The target is the putative nucleotidase BC_3386.

Target sequence: MKFGFDIDDTLIDLRQHAFHLYNKKLNKKVGLDVFHSLKTIEIHEAFGMTSEEGSHMWNSLLDEIYYTSCSPFPYAVETLQELEKQGHEIYYITARPKEHGEQTKKWLIEKGFPVHEDRFFYGMKDEEKIHFIQEIKLNYFFDDKPAVLETLIGKPINVYAKTTSYNQHLNIPRITSWTELGDIIKKEM

Starting minibinder sequence: MSDSLSNFEFFARAYRSAGGVDPESERRLAELREALRTEEGRSAAFEELFRLIREARREAARRQ

The predicted pose of the binder on its target:
């Protein structure tokens, strides 16, 4: 089987890492309850920022957000390693900007993710992901973003939303913990 | 390095596999590849390449 994964906020806990960085840089103590209540991907509203201020801060911190102590979600690495061990193909499809693609790949390898050069795609827009998904002929695809997931509704693919505060409105199958993947595969096979 | 050119070549291989292998197809691919030099050209080039792949696949299916 061919499995496709987004990276940010699907396999790695990027938004929560960025939220902690914002608290540190702004010398604030905004609670995780506020973070978990956000209905947008962007986190700046939790800090009372305008969209322009939030965009500026995100871009100014981007290297720190992407490449410091951000952690994979629990069991993400182990789950994908087990999939590969079972003979499944693992694909990564990320809209991270093209200038960050190679460093992202190296970072994932360093964290223990099973990465093959021919199965790592980056630098596309969210609305372009469906073309990669269809051309690869993925059997499963996992993402957190409604804009991506909505393009896949009704298509012949097993699409799953990685549970987040901003995708609760979607009426599609979900994965909340990576420990659930084994049961998902058994039911579909 | 997977950039716009690498992503383009991924889909160009798909187009060739669907039957887009004649000299006119290669000429069209060369034109689209050149358009990648600007962001506006990039977006248009990918949209046209996706259209060509769908068209080639429909034509291949009719021949089956």
């Amino acid at each position: 089987m061919k499995f496709g994964f987004d990276i940010d906020d699907t396999l790695i806990d990027l938004r929560q890492h960025a939220f902690h960085l914002y608290n540190k840089k702004l010398n604030k103590k905004v609670g995780l309850d506020v973070f978990h209540s956000l209905k947008t991907i962007e986190i700046h509203e939790a800090f009372g920022m305008t969209s322009e201020e939030g965009s500026h801060m995100w871009n100014s911190l981007l290297d720190e957000i992407y490449y410091t102590s951000c952690s994979p979600f629990p069991y993400a690495v182990e789950t994908l390693q087990e999939l590969e061990k079972q003979g499944h193909e693992i694909y990564y499809i990320t809209a991270r900007p093209k200038e960050h693609g190679e460093q992202t790949k190296k970072w994932l390898i360093e964290k223990g993710f099973p990465v093959h050069e021919d199965r790592f795609f980056y630098g596309m827009k969210d609305e372009e992901k469906i073309h990669f998904i269809q051309e690869i002929k993925l059997n499963y695809f996992f993402d957190d973003k409604p804009a991506v997931l909505e393009t896949l509704i009704g298509k012949p693919i097993n699409v799953y939303a990685k549970t987040t505060s901003y995708n609760q409105h979607l009426n599609i199958p979900r994965i909340t913990s990576w420990t659930e993947l084994g049961d998902i595969i058994k039911k579909e096979m | 390095m997977s950039d716009s050119l690498s992503n383009f070549e991924f889909f160009a291989r798909a187009y060739r596999s669907a039957g887009g292998v004649d000299p006119e197809s290669e000429r069209r691919l060369a034109e689209l590849r050149e358009a990648l030099r600007t962001e506006e050209g990039r977006s248009a080039a990918f949209e046209e390449l996706f259209r060509l792949i769908r068209e080639a696949r429909r034509e291949a299916a009719r021949r089956q």

Every structure and binding effect described here was computed rather than measured.

## Variant 1: V21T+F46Y

V21T+F46Y was predicted to bind better than the starting design. Neither binder position, 21 in a loop or 46 in helix 3, touched the target consistently before or after, so the contacts did not explain the gain. This variant became the incumbent, the design on which further replacements were made.

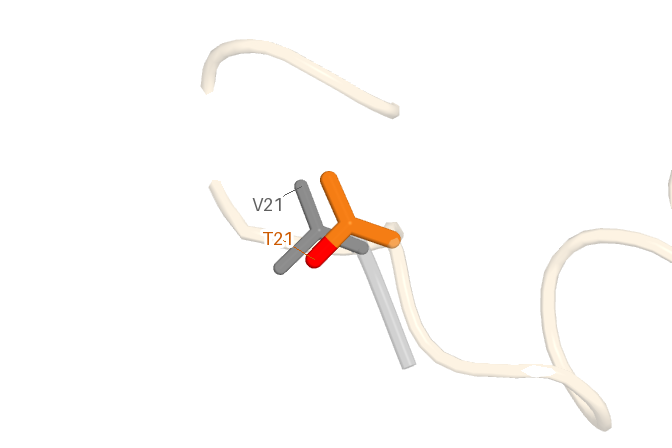
V21T is shown with the old side chain gray and the new one orange; target residues, blue in the close-ups, are too distant to appear here. Each close-up shows one of several predicted models, with close polar atoms joined by dashes; the description keeps to bonds found in a majority of the models.

## Variant 2: S4F+N7F

S4F+N7F was predicted to impair binding severely and was discarded. In binder helix 1, Ser4 had hydrogen-bonded to target Glu102, while Asn7 had bonded to the target's Tyr122 backbone and rested against Phe132. Phenylalanine side chains cannot form those hydrogen bonds, a possible reason why the variant could not be placed reliably on the target.

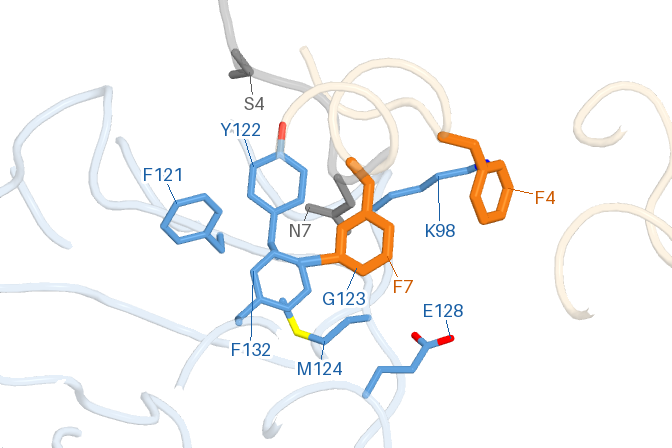
S4F+N7F is shown with target residues including Lys98, Tyr122 and Phe132.

## Variant 3: N7E+R57A

N7E+R57A was a far poorer predicted binder than the incumbent, and its binding geometry was uncertain. Glutamate lacks the amide donor of binder Asn7, which had bonded to the target backbone, and alanine cannot keep the salt bridge from helix 3's Arg57 to target Glu135. Either loss could have been responsible.

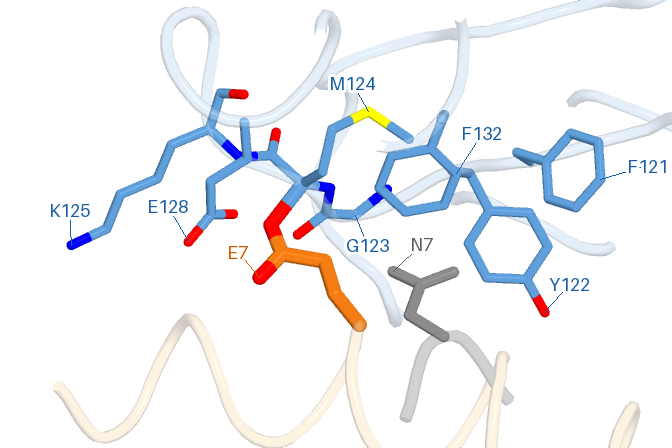
N7E is shown near target Tyr122, Glu128 and Phe132.

## Variant 4: S4E+R42W

With S4E+R42W, the design was predicted to bind more weakly, so the incumbent stayed. Binder position 4 exchanged its hydrogen bond to target Glu102 for one from its own backbone to Tyr122. In helix 3, Arg42 had formed a salt bridge with target Glu128, despite the like charge of Lys125 nearby; Trp42 instead lay against target Gly123, Met124 and Phe132. The binder shifted, and its Asn7 and Phe10 lost contact with Phe132, suggesting that the new packing came at the expense of the old.

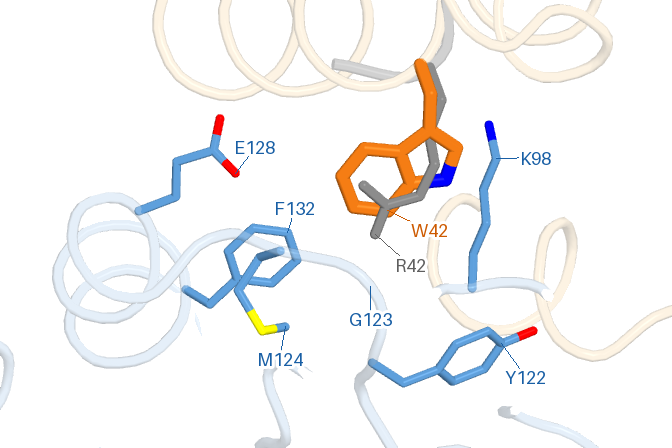
R42W is shown near target Gly123, Met124, Glu128 and Phe132, with the old binder superposed on the new pose.

## Variant 5: F11Y+E39Q

F11Y+E39Q was computed to be strongly unfavorable and gave no dependable pose. Binder Phe11, in helix 1, had nestled against target His131, Phe132 and Glu135, whereas Glu39, in helix 3, had no regular partner. Suspicion therefore fell on tyrosine's added hydroxyl, which is costly to bury without a hydrogen bond.

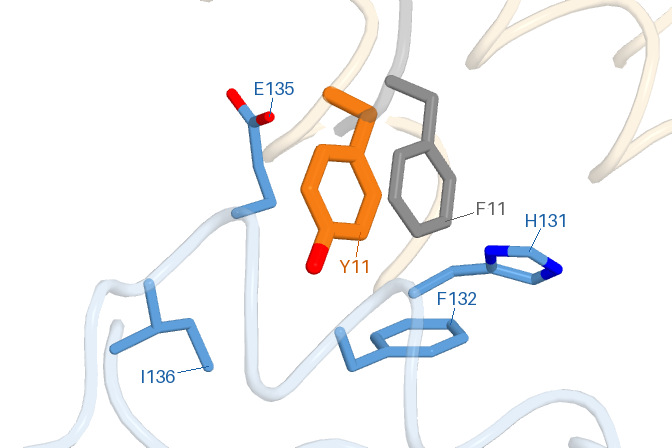
F11Y is shown with target His131, Phe132, Glu135 and Ile136.

## Variant 6: D3E+F50M

D3E+F50M was predicted to improve binding and became the incumbent. Binder position 3 went from grazing target Glu117 to grazing Glu102, and Met50 in helix 3 kept phenylalanine's contact with target His131. Elsewhere, binder Tyr46 now packed against target Glu128 and His131. That may have outweighed binder Ala14 losing its packing with target Glu135, and Arg57 approaching the target's positive Lys137.

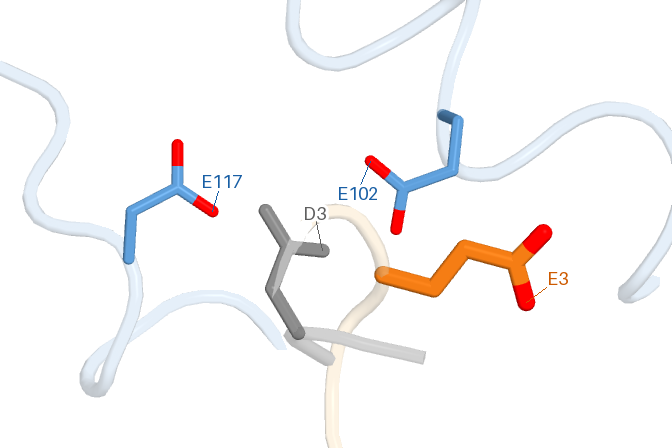
D3E is shown with target Glu102 and Glu117.

## Variant 7: A14R+T38S+M50F+R54Q

A14R+T38S+M50F+R54Q was a better predicted binder, and all four replacements were carried forward. Binder Ala14 in helix 1 had only brushed target Glu135, but the long, positive Arg14 lay along it, formed a salt bridge and hydrogen-bonded to its backbone. Position 54 in helix 3, previously unengaged, also bonded to Glu135. The restored Phe50 met target Gln134 and Glu135 rather than His131, while loop position 38 remained uninvolved.

Binder Arg42 and Ser43 also gained hydrogen bonds, to the target's Gly123 backbone and Glu128 respectively. Surrounding Glu135 with donors and positive charge plausibly helped, although no single replacement could be credited.

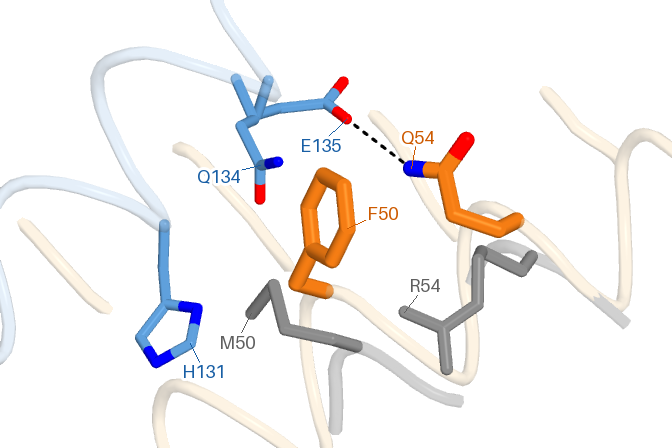
M50F+R54Q is shown with target His131, Gln134 and Glu135.

## Variant 8: F10L+E47R

F10L+E47R was predicted to bind far worse than the new incumbent. In helix 1, Phe10 had spanned target Phe121, Glu135 and Ile136; the smaller Leu10 met Asp118 and Phe121. Position 47 in helix 3 still touched target His131, but binder Phe11 lost that partner, and Arg14 lost its packing and backbone bond with Glu135. The ring at position 10 may have kept helix 1 seated.

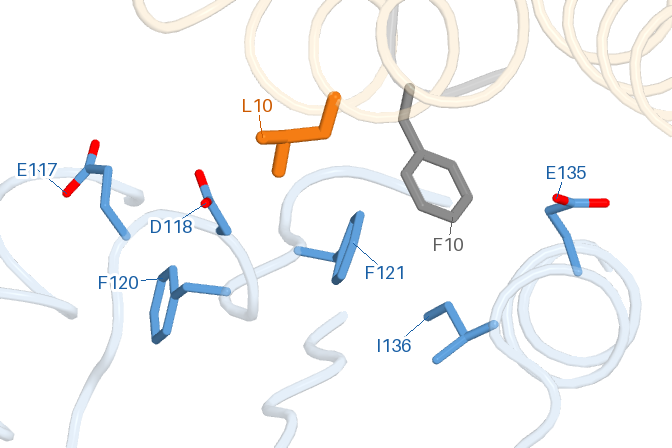
F10L is shown with target residues including Asp118, Phe121, Glu135 and Ile136.

## Variant 9: F11T+E39N

F11T+E39N was predicted to bind much more weakly and was not kept. The short Thr11 retained none of phenylalanine's packing with target His131, Phe132 and Glu135. Binder Glu39 had by now formed a salt bridge with target Lys125, which neutral Asn39 scarcely reached. New contacts from binder Phe50 to His131 and Phe132 apparently could not compensate.

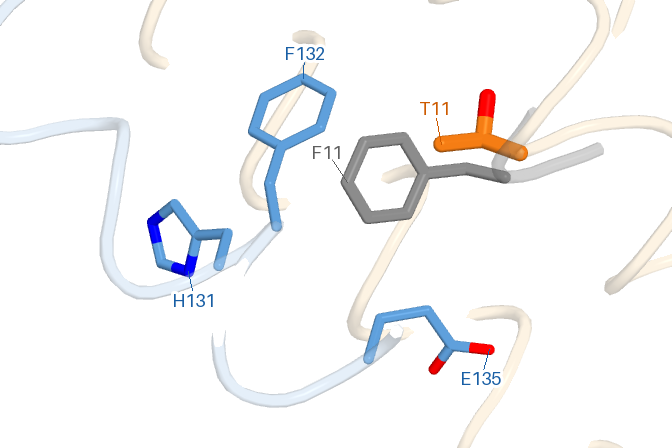
F11T is shown with target His131, Phe132 and Glu135.

## Variant 10: F10Y+Y46S

The pair F10Y+Y46S was computed to be highly unfavorable, leaving the incumbent in place. No convincing complex emerged, so only the old contacts offered clues. Serine removed the binder ring that had covered target Glu128, His131 and Phe132, while Tyr10 added a polar group near the target's hydrophobic Phe121 and Ile136.

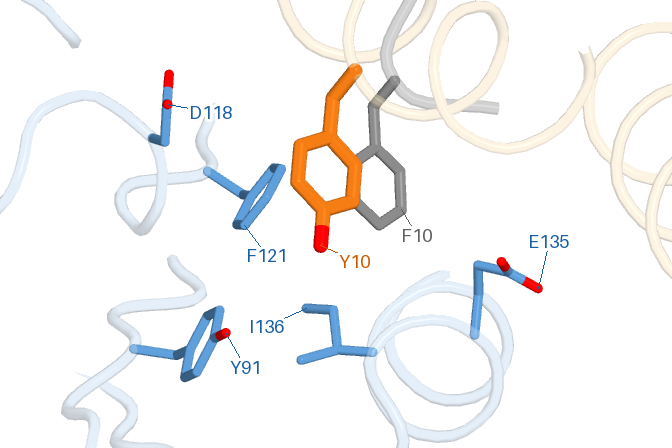
F10Y is shown with target Tyr91, Asp118, Phe121, Glu135 and Ile136.

## Variant 11: E3Y+E39T+S43Y+F50Q

E3Y+E39T+S43Y+F50Q was a poorer predicted binder and was set aside. Binder Tyr3 found target Lys98 and Tyr122, Tyr43 leaned on Glu127 and His131, and Gln50 hydrogen-bonded to His131 and Gln134. However, the binder gave up Glu39's salt bridge to Lys125, Ser43's bonds to Glu128, and the contacts of Phe50 and Gln54 with Glu135. These interactions with charged target residues seemed worth more than the added ones.

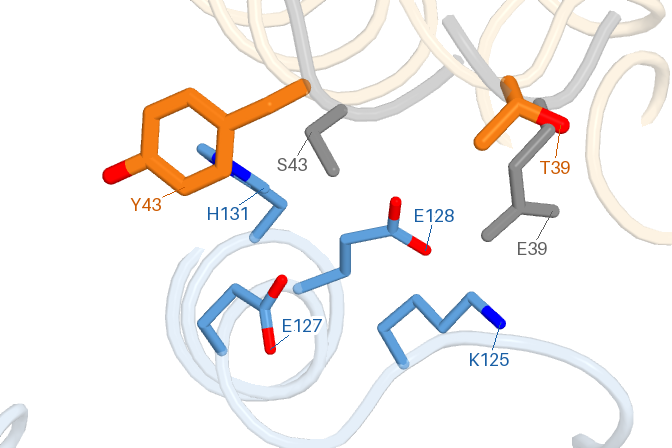
E39T+S43Y is shown with target Lys125, Glu127, Glu128 and His131.

## Variant 12: E3D+S38T

E3D+S38T was predicted to bind about as well as the incumbent, which was retained. Binder Asp3 touched target Tyr122, where Glu3 had lacked a lasting contact, and position 38 stayed unengaged. Both replacements restored starting residues, suggesting that these choices mattered little in this design.

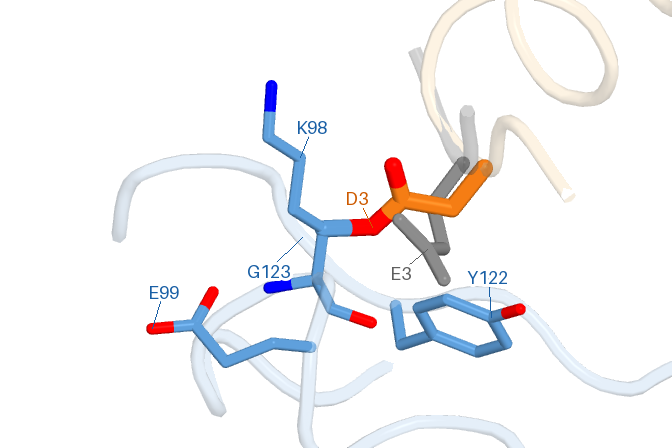
E3D is shown with target Lys98, Glu99, Tyr122 and Gly123.

## Variant 13: F10K+S43N

F10K+S43N was predicted to impair binding greatly and was dropped. Binder Lys10 still touched target Phe121 but left Glu135 and Ile136, forming a salt bridge with Glu117 and hydrogen bonds to the Glu117 and Phe120 backbones. Binder Asn43 lost serine's bonds to target Glu128, and Arg14 lost its packing and backbone bond with Glu135. The new charge pair may have drawn helix 1 out of position.

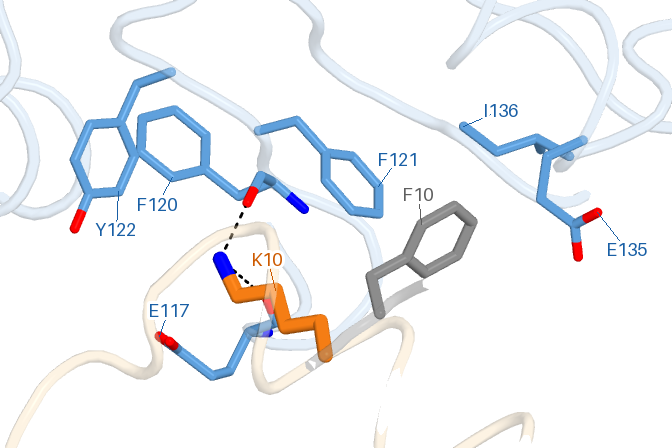
F10K is shown with target residues including Glu117, Phe120 and Phe121.

## Variant 14: F11T+Y46S+E47H+F50H

Combining F11T+Y46S+E47H+F50H gave a much poorer predicted binder than the incumbent, with no well-defined placement. Binder Phe11, Tyr46 and Phe50 had covered the target helix from Glu128 to Glu135, with Glu47 beside His131. Exchanging those three rings for smaller, more polar side chains probably removed too much packing surface.

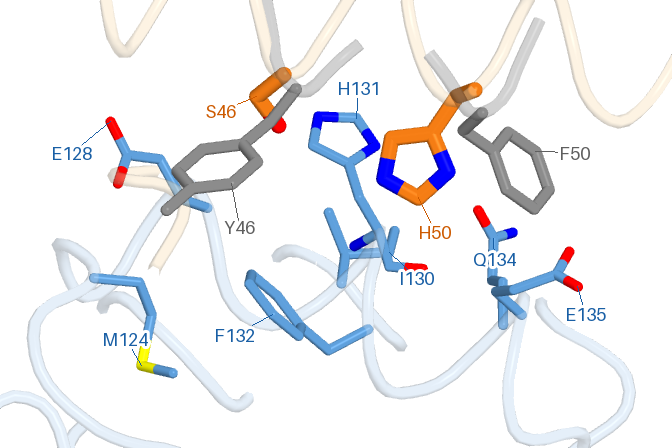
Y46S+F50H is shown near target Glu128, His131, Phe132 and Glu135, with the variant superposed on the earlier design's pose.

## Variant 15: R14N+S43N+E47N+F50N

R14N+S43N+E47N+F50N was predicted to bind far more weakly and was not adopted. Binder Asn14 hydrogen-bonded to target Glu135 but could not supply a salt bridge. Asn43 bonded to target His131 instead of Glu128, Asn47 stayed against His131, and Asn50 merely skimmed the surface. Binder Gln54 also lost its bond to Glu135, so a looser hold on both target glutamates was a likely cause.

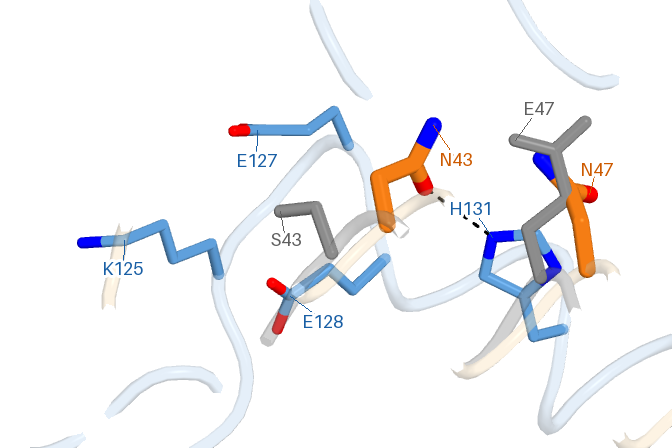
S43N+E47N is shown with target Lys125, Glu127, Glu128 and His131.

## The resulting design

Variant 7 was the best overall and was predicted to bind far better than the starting design. It carried D3E+A14R+V21T+T38S+F46Y+R54Q, with position 50 back at phenylalanine.

Final sequence: MSESLSNFEFFARRYRSAGGTDPESERRLAELREALRSEEGRSAAYEELFRLIQEARREAARRQ

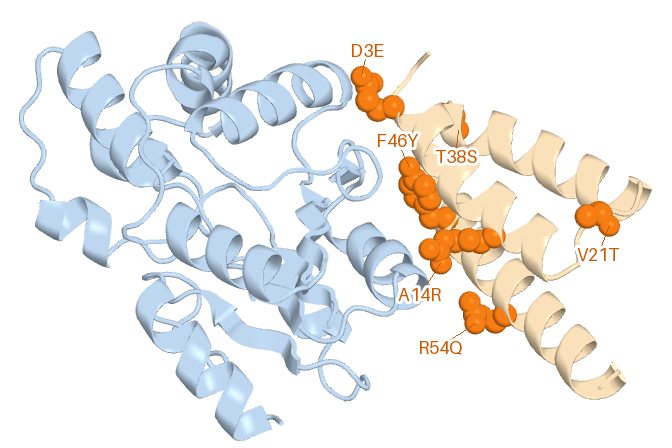
The final complex is shown with the target pale blue, the binder pale orange and side chains that differ from the start as orange spheres.

## What the target wanted

Because replacements always came in groups, the preferences at each position remained inferences. The predictions favored binder Phe10, Phe11 and Tyr46 covering the target surface around Phe121, His131, Phe132 and Ile136, with hydrophobic phenylalanine or methionine at position 50. Around this core they favored positive charges and hydrogen-bond donors: binder Arg14, Gln54 and Arg57 for target Glu135, Arg42 and Ser43 for Glu128, and Asn7 for the Tyr122 backbone. The binder's acidic Glu39 complemented target Lys125.

The predictions argued against shrinking the rings at binder positions 10, 11 and 46, adding polarity at 10, 11 or 50, and trading the polar partnerships at 7, 42 or 43 for bulk, even when that created new contacts.